Scientist: The target is signal recognition particle 19 kDa protein from Thermoprotei: MNFFPKRILWLSYFDPNIPRRLGRRIPKKSLIRRPRPEEILEACKSLGIKCEINKEKRYPRLWYQESFMITAYYDGKKTELIKSLLKILQNIIRK

The starting nanobody, numbered sequentially along its chain, is: EVQLVESGGGLVQPGGSLRLSCAASGFPLDLAQMSWVRQAPGKGLEWVSYISLIGSTINYADSVKGRFTISRDNSKNTLYLQMNSLRAEDTASYYCARVDYSPTLFSVWGQGTLVTVSS

In silico complex, binder last:
Amino acid sequence: MNFFPKRILWLSYFDPNIPRRLGRRIPKKSLIRRPRPEEILEACKSLGIKCEINKEKRYPRLWYQESFMITAYYDGKKTELIKSLLKILQNIIRK
Amino acid sequence: EVQLVESGGGLVQPGGSLRLSCAASGFPLDLAQMSWVRQAPGKGLEWVSYISLIGSTINYADSVKGRFTISRDNSKNTLYLQMNSLRAEDTASYYCARVDYSPTLFSVWGQGTLVTVSS
């Protein structure tokens, strides 16, 4: 095993201000605002996960809003990754 | 201070069992990807097992599949390696390690615990 597979995430997954049908993957009140891309990268670093942000890619159902693509290199389930990132983001965004 | 401390090694006969422990301090184990690696006398490092953040993915080296089981107890912040049906070729120092960015890069290492499998 020489490298981790890619997991594609979208910044909209972590946006408390949109409904689940538009891409939210976290509980509505789990964050006070959508994270900035740099906060996602900080959370990835805290977990020891390589992450890349692609600002040229848009989430299909939000094509005219800023919802950047995140490539995470991680071998676990995407749902686990979302939960773990959220836990770190809650500490970062708390203030 | 971030630290990993292995224990549970010893002398065991072929076919026997041991459970290794890795006590983590300074970080929550469920927010880390973890591996066991081993080093046989006079040889290089060999990856043994991996567990993902919450544990949805667990991987083993082919040489240990079906005999070794990785697990963790988050309430004790401790990682385990249950080793069954031990063979002479399993003789090594065993290390737990926190994974950093790729399966073969590790940011934190333990001191190791020696397992000797001999008649």

Colleague: All structures and effects discussed here are predictions from a structural model, plausible but unverified by measurement.

Scientist: The first design is I54R+G55Y+Y101D. In CDR2, Ile54 and Gly55 make backbone hydrogen bonds to target Glu80. In CDR3, Tyr101 lies against target Gly48, Ile49 and Lys50. Beneficial, detrimental or neutral?

Colleague: Predicted to be strongly detrimental, with no reliable binding pose. Replacing glycine may strain the CDR2 turn, and aspartate offers less packing surface than tyrosine, but the three effects can't be separated.

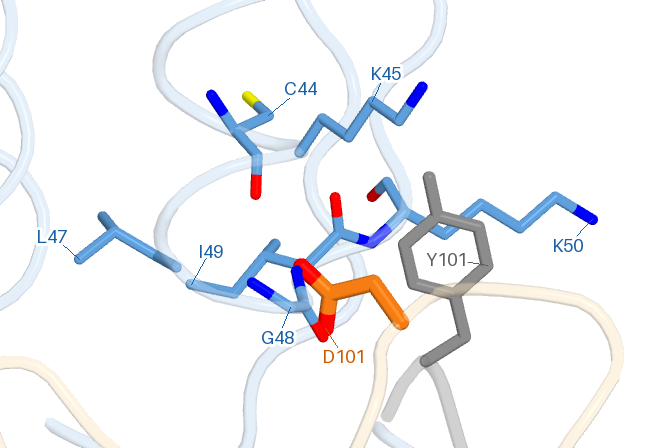
Y101D overlaid on the template's pose near target Gly48, Ile49 and Lys50, with the old side chain gray, the new one orange and target residues blue. Only one of the repeated predictions is pictured each time, with dashes for its possible hydrogen bonds; some don't hold up in repeat predictions, and the text doesn't count them.

Scientist: The binder's Leu53 rests on target Leu47 and Tyr74, and its backbone hydrogen-bonds to that tyrosine. Should I prioritize L53S?

Colleague: No, predicted binding falls sharply, and the model can't place the binder with confidence. Serine is small and polar, so it probably leaves this hydrophobic patch uncovered.

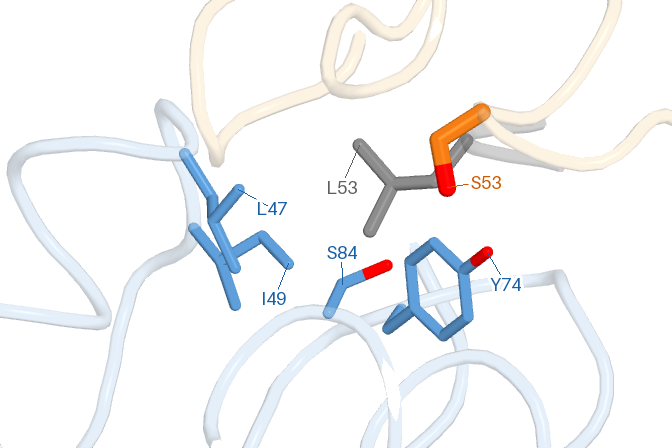
L53S overlaid on the template's pose near target Leu47, Ile49 and Tyr74.

Scientist: In L31Q+T57L+Y101S, Tyr101 changes along with CDR1's Leu31, which touches target Leu47, Ser84 and Lys87, and Thr57, which hydrogen-bonds to the backbone of target Asp75. Gain, loss or wash?

Colleague: A large predicted loss, without a dependable pose. Two packing residues turn polar while a hydrogen-bonding one turns hydrophobic, and any of those could contribute.

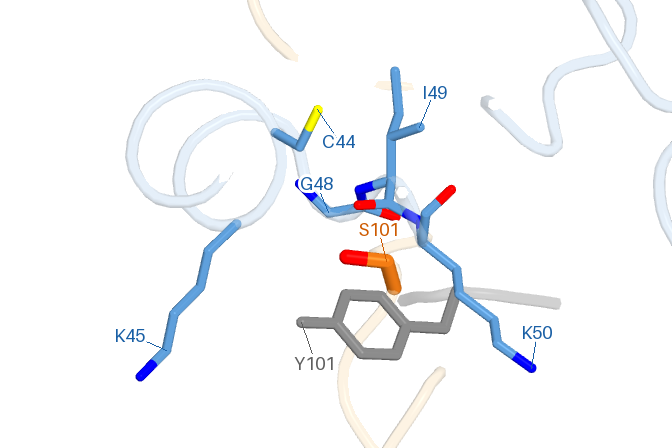
Y101S overlaid on the template's pose beside target Gly48, Ile49 and Lys50.

Scientist: How does T57N alone compare with the template, where that threonine sits against target Asp75?

Colleague: It matches the template closely in predicted affinity. Asparagine keeps the bond to the aspartate's backbone and adds one to its side chain. Another small polar residue seems acceptable, though the extra bond brings no clear benefit. The template stays.

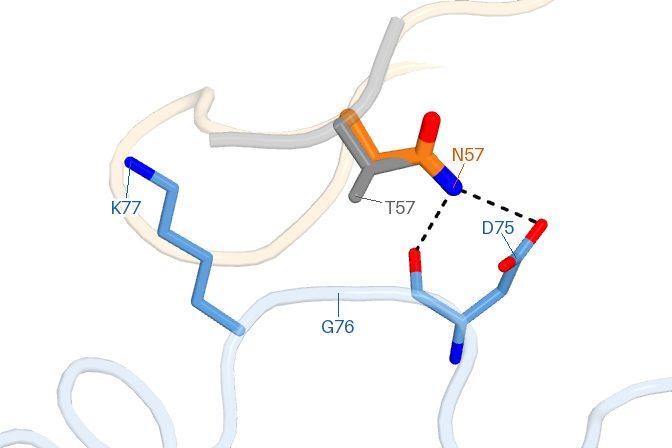
T57N beside target Asp75, Gly76 and Lys77.

Scientist: In what direction would I54G+S102T move binding? Ile54 leans on target Glu80, while Ser102 only grazes target Phe4.

Colleague: Upward, in the prediction, so this becomes the template. Gly54 keeps the backbone bond to Glu80, and Thr102 brushes target Asn2 and Phe4. The isoleucine side chain looks dispensable, and glycine may ease the turn, but neither mutation can claim the gain alone.

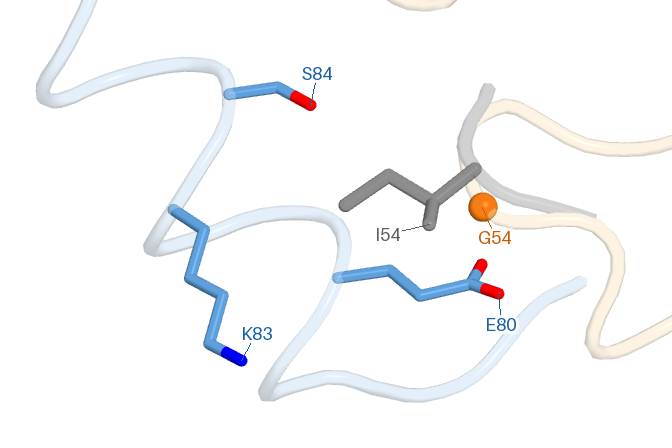
I54G near target Glu80, Lys83 and Ser84.

Scientist: Which label fits L29F+D100Q+F106Y? The binder's Leu29 and Phe106 have no lasting target contact, and Asp100 hardly reaches target Gly48.

Colleague: Neutral by prediction, so it isn't carried forward. Gln100 just skims target Lys45 and Gly48, and the other two stay off the interface. Elsewhere, small contact gains come with the loss of Thr57's bond to target Asp75. These positions probably contribute little directly.

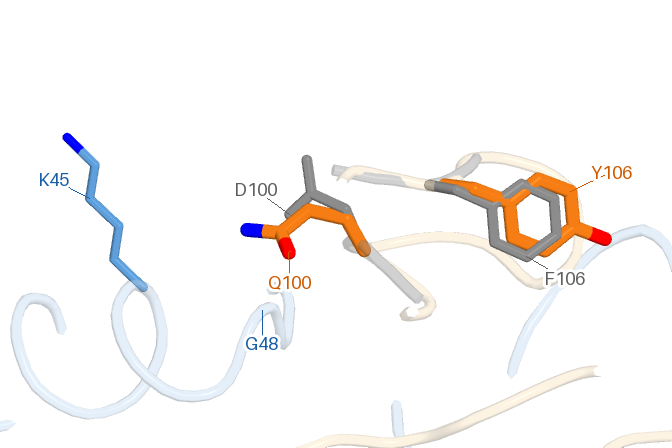
D100Q+F106Y, with target Lys45 and Gly48.

Scientist: In this template, Leu53 contacts target Leu47, Tyr74 and Leu81. Is L53V worth prioritizing?

Colleague: No, binding is expected to fall. Valine keeps the packing and backbone bond with Tyr74 but loses both target leucines. Being hydrophobic is apparently not enough, since the side chain also needs leucine's reach.

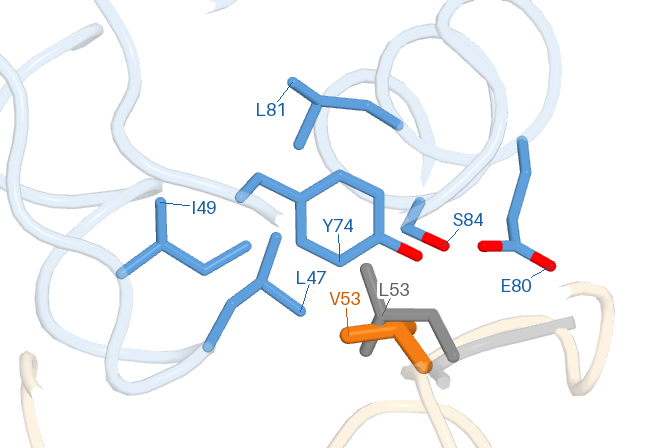
L53V among target Leu47, Tyr74 and Leu81.

Scientist: Quick check on G54Q+Y101M: gain, loss or wash? Gly54 bonds to target Glu80 through its backbone, and Tyr101 does the same with target Gly48 while covering that loop.

Colleague: A predicted wash, leaving the template unchanged. Both backbone bonds survive. Gln54 rests on Glu80, and Met101 lies along target Lys45, Ile49 and Lys50. That suggests position 101 can do without an aromatic ring.

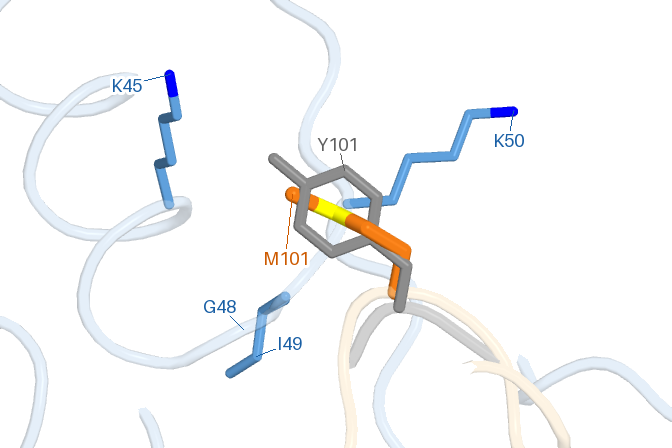
Y101M beside target Lys45, Gly48, Ile49 and Lys50.

Scientist: How does T57S+P103R+L105E compare with the template? Thr57 bonds to the backbone of target Asp75, Pro103 sits on target Asn2, Phe3 and Phe4, and Leu105 makes no stable contact.

Colleague: It outperforms it in the prediction and becomes the template. Arg103 forms a salt bridge with Asp75, still packs against Asn2 and Phe4, and bonds backbone to backbone with Asn2, which proline cannot do as a donor. Ser57 bonds to the Asp75 side chain, the binder's Tyr50 gains a bond to its backbone, and Glu105 stays off the target. Surrounding the aspartate with complementary partners plausibly helps, though the mutations share the credit.

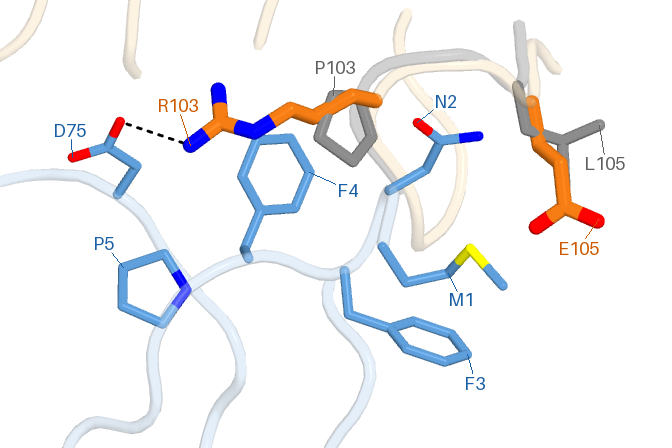
P103R+L105E, with target Asn2, Phe3, Phe4 and Asp75.

Scientist: Which way would D30Q+Q33Y+S52V move binding? Asp30 has a salt bridge with target Lys87, Gln33 bonds to the backbone of target Gly48, and Ser52 bonds to target Glu80. The latter two also touch target Tyr74.

Colleague: Steeply downward, the model predicts, and no convincing pose emerges. The mutations remove a charge and a hydroxyl that both had partners, and put a bulky ring near Tyr74. Lost polar bonds or crowding could each be responsible.

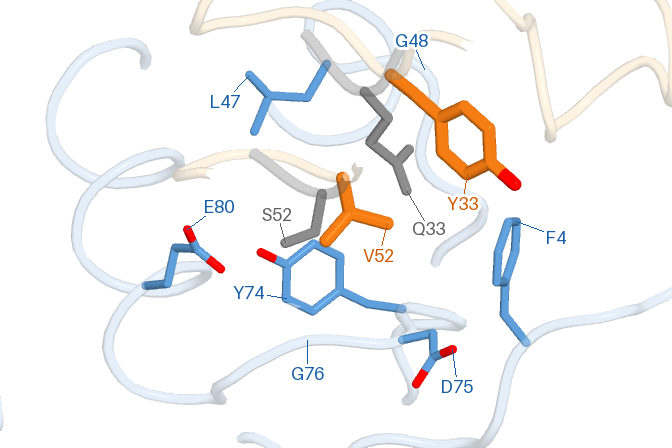
Q33Y+S52V overlaid on the template's pose near target Gly48, Tyr74 and Glu80.

Scientist: Choose a label for Y50W+V99I+D100A. Tyr50 and Val99 both contact target Phe4, Tyr50 also bonds to the backbone of target Asp75, and Asp100 grazes target Gly48.

Colleague: Detrimental, as modelled. Trp50 and Ile99 still meet Phe4, and Ala100 remains marginal, but position 50 loses its hydrogen bond. Ser57 shifts from the side chain of Asp75 to its backbone, and Tyr101 loses its bond to Gly48. The larger residues may be nudging the loops out of place.

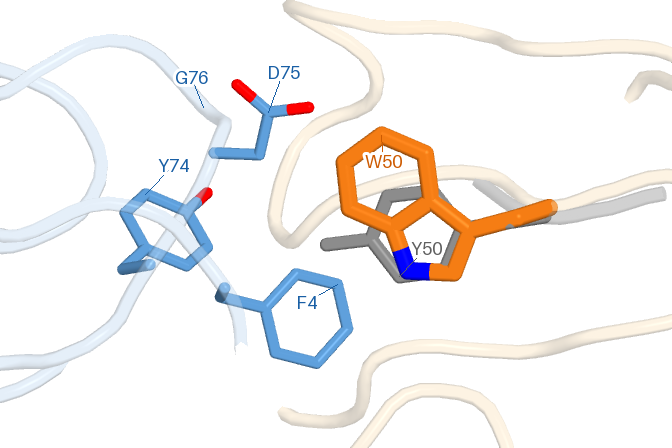
Y50W near target Phe4, Tyr74 and Asp75.

Scientist: Should I prioritize S56L+N59D+Y101F? Ser56 hydrogen-bonds to target Glu80 and the backbone of target Lys77, Asn59 lightly touches target Asp75, and Tyr101 covers the target's Gly48 loop.

Colleague: No, predicted binding drops a long way. Leu56 loses the serine's side-chain bonds, Asp59 brings a negative charge close to Asp75, and the binder's Tyr50 lets go of that aspartate. Phe101 keeps the tyrosine's contacts, so the CDR2 mutations are the likelier causes.

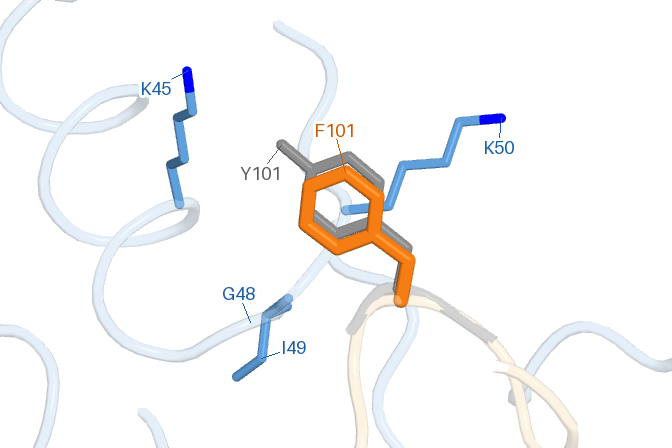
Y101F beside target Gly48, Ile49 and Lys50.

Scientist: Gain, loss or wash for L53Y+S57K+T104N? Leu53 now touches target Leu47, Tyr74 and Glu80, Ser57 bonds to target Asp75, and Thr104 rests on target Asn2.

Colleague: A heavy predicted loss, with no trustworthy pose. Tyrosine may be too large for the leucine's site, and lysine too long to replace serine despite its favorable charge. Neither idea is tested separately here.

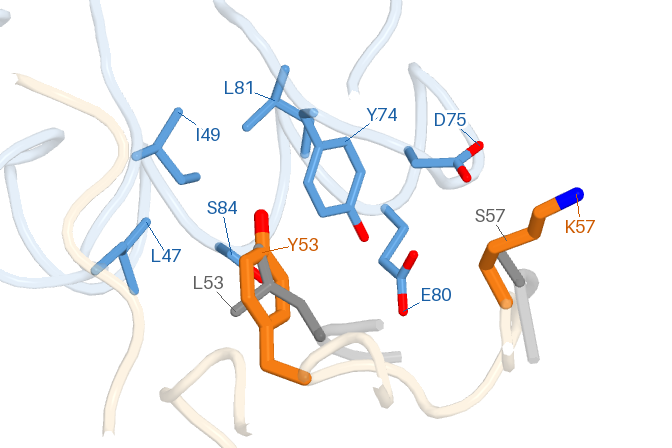
L53Y+S57K overlaid on the template's pose near target Leu47, Tyr74 and Asp75.

Scientist: How would Y50K+G54K+T102N compare? Tyr50 spans target Phe4 and Asp75, Gly54 bonds to target Glu80, and Thr102 now packs against target Phe3.

Colleague: It falls far short of the template in predicted affinity. The binder's new Lys50 makes a salt bridge with Asp75 but gives up Phe4, while Lys54 keeps the Glu80 bond. Asn102 trades Phe3 for target Ile49 and Lys50. Val99 also leaves Phe4, and Arg103 loses its Asn2 bond. A new charge pair apparently can't offset a looser hold on the target's N-terminal segment.

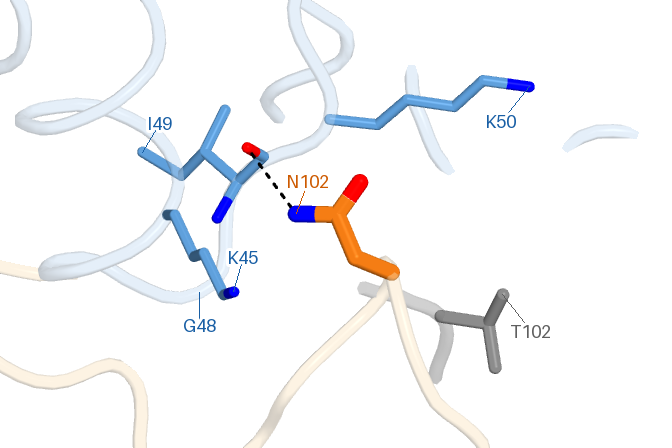
T102N near target Ile49 and Lys50, with the template overlaid on the new pose.

Scientist: In what direction does S56Q+S57L+T104S take binding? The two serines hydrogen-bond to target Lys77, Glu80 and Asp75, and Thr104 touches target Asn2.

Colleague: Far downward, by prediction. Gln56 and Leu57 merely rest against Lys77 and Asp75, with their hydrogen bonds gone, and Ser104 loses contact. Even polar glutamine fails to reproduce the bonds of Ser56, so short length probably matters as well as polarity.

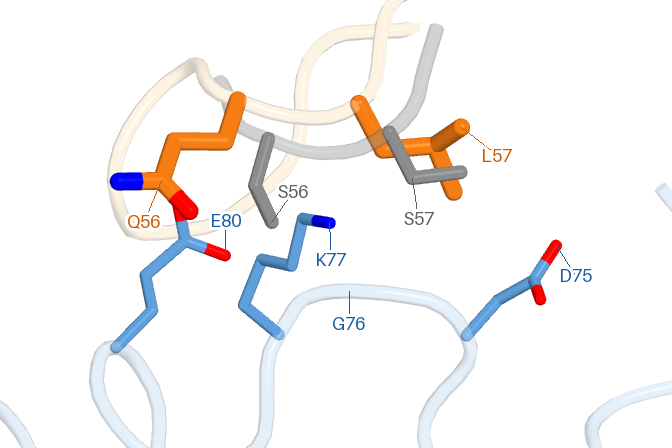
S56Q+S57L beside target Asp75, Lys77 and Glu80.

Scientist: P28D+L29F changes two CDR1 residues that have no persistent contact with the target. Beneficial, detrimental or neutral?

Colleague: Neutral in the model, so the template stands. Asp28 gains a salt bridge with target Lys87, and Phe29 stays clear. Meanwhile Leu53 slips off target Leu47, and Gln33 loses its bond to target Gly48. The gains and losses may cancel, or a salt bridge at the exposed rim may simply be worth little.

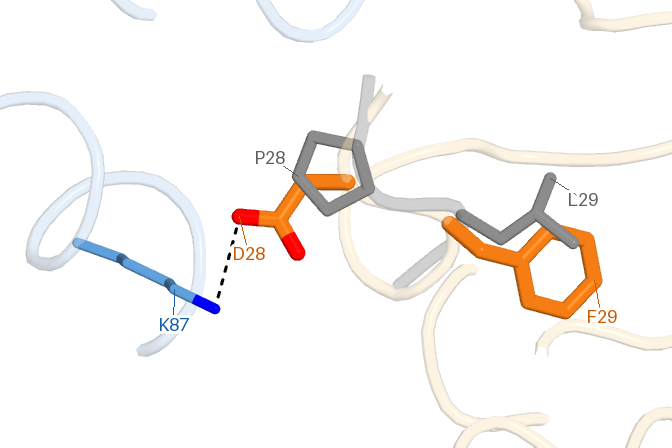
P28D+L29F, with target Lys87.

Scientist: Should I prioritize Y101K? The tyrosine packs along target Gly48, Ile49 and Lys50 and bonds backbone to backbone with Gly48.

Colleague: Yes, predicted binding rises, and this is the new template. Lys101 keeps the backbone bond but packs only on target Lys50, while the binder's Gln33 gains a bond to the backbone of target Leu47. A slimmer side chain may let the loops settle, but the contacts don't really explain the gain, especially with two lysines side by side.

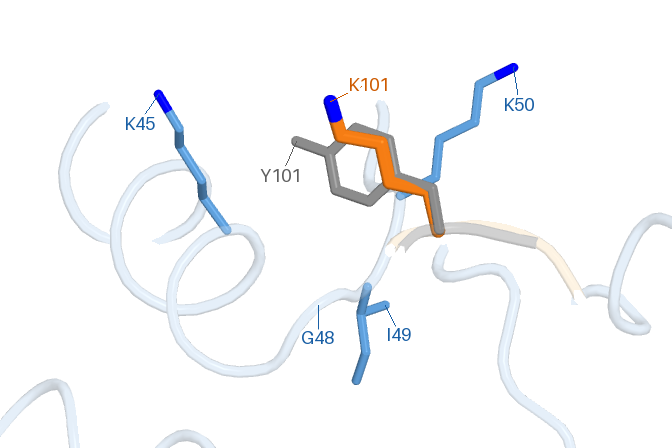
Y101K beside target Gly48, Ile49 and Lys50.

Scientist: And L53E, where the leucine lies against target Leu47 and Tyr74: gain, loss or wash?

Colleague: A large predicted loss, with no credible pose. Glutamate would put a charge into a hydrophobic patch close to target Glu80, which probably costs both desolvation and repulsion.

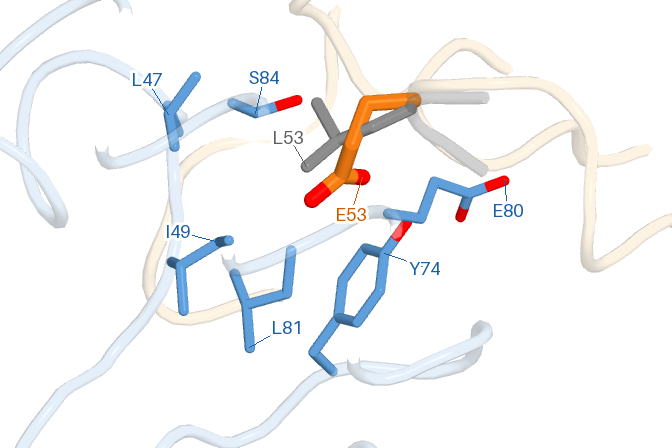
L53E overlaid on the template's pose near target Leu47, Tyr74 and Glu80.

Scientist: Which design comes out best overall?

Colleague: The one carrying I54G+T57S+Y101K+S102T+P103R+L105E, which is predicted to bind far better than the start and has a confidently modelled interface.

Its sequence is: EVQLVESGGGLVQPGGSLRLSCAASGFPLDLAQMSWVRQAPGKGLEWVSYISLGGSSINYADSVKGRFTISRDNSKNTLYLQMNSLRAEDTASYYCARVDKTRTEFSVWGQGTLVTVSS

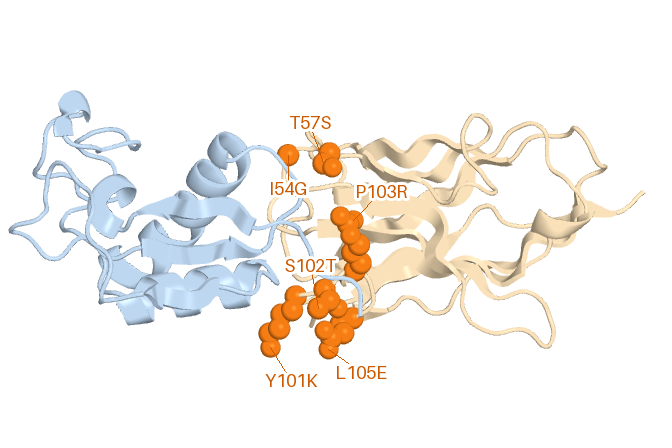
The whole final complex, with the target pale blue, the binder pale orange and side chains that differ from the start as orange spheres.

Scientist: So what does this target want from a binder?

Colleague: The clearest preference in the predictions is leucine at binder position 53, against target Leu47 and Tyr74. Shorter, polar and acidic replacements each do worse on their own.

Around it, they favor a compact CDR2, with Ser52, Gly54, Gly55 and Ser56 bonding to target Glu80, although position 54 seems to tolerate larger residues. Target Asp75 is best served by a small polar residue at 57, with Tyr50 and Arg103 alongside. Tyr50, Val99, Thr102 and Arg103 cover target Phe3 and Phe4. Position 101 supplies a backbone bond to target Gly48, with lysine the favored side chain. In CDR1, Asp30 pairs with target Lys87, Leu31 packs on target Leu47, and Gln33 bonds to the target backbone.

The predictions argue against bulky residues at 56 and 57, a negative charge beside Asp75, and trading aromatic packing for a salt bridge, though those lessons come from combined mutations. They show little reward for adding contacts at the rim.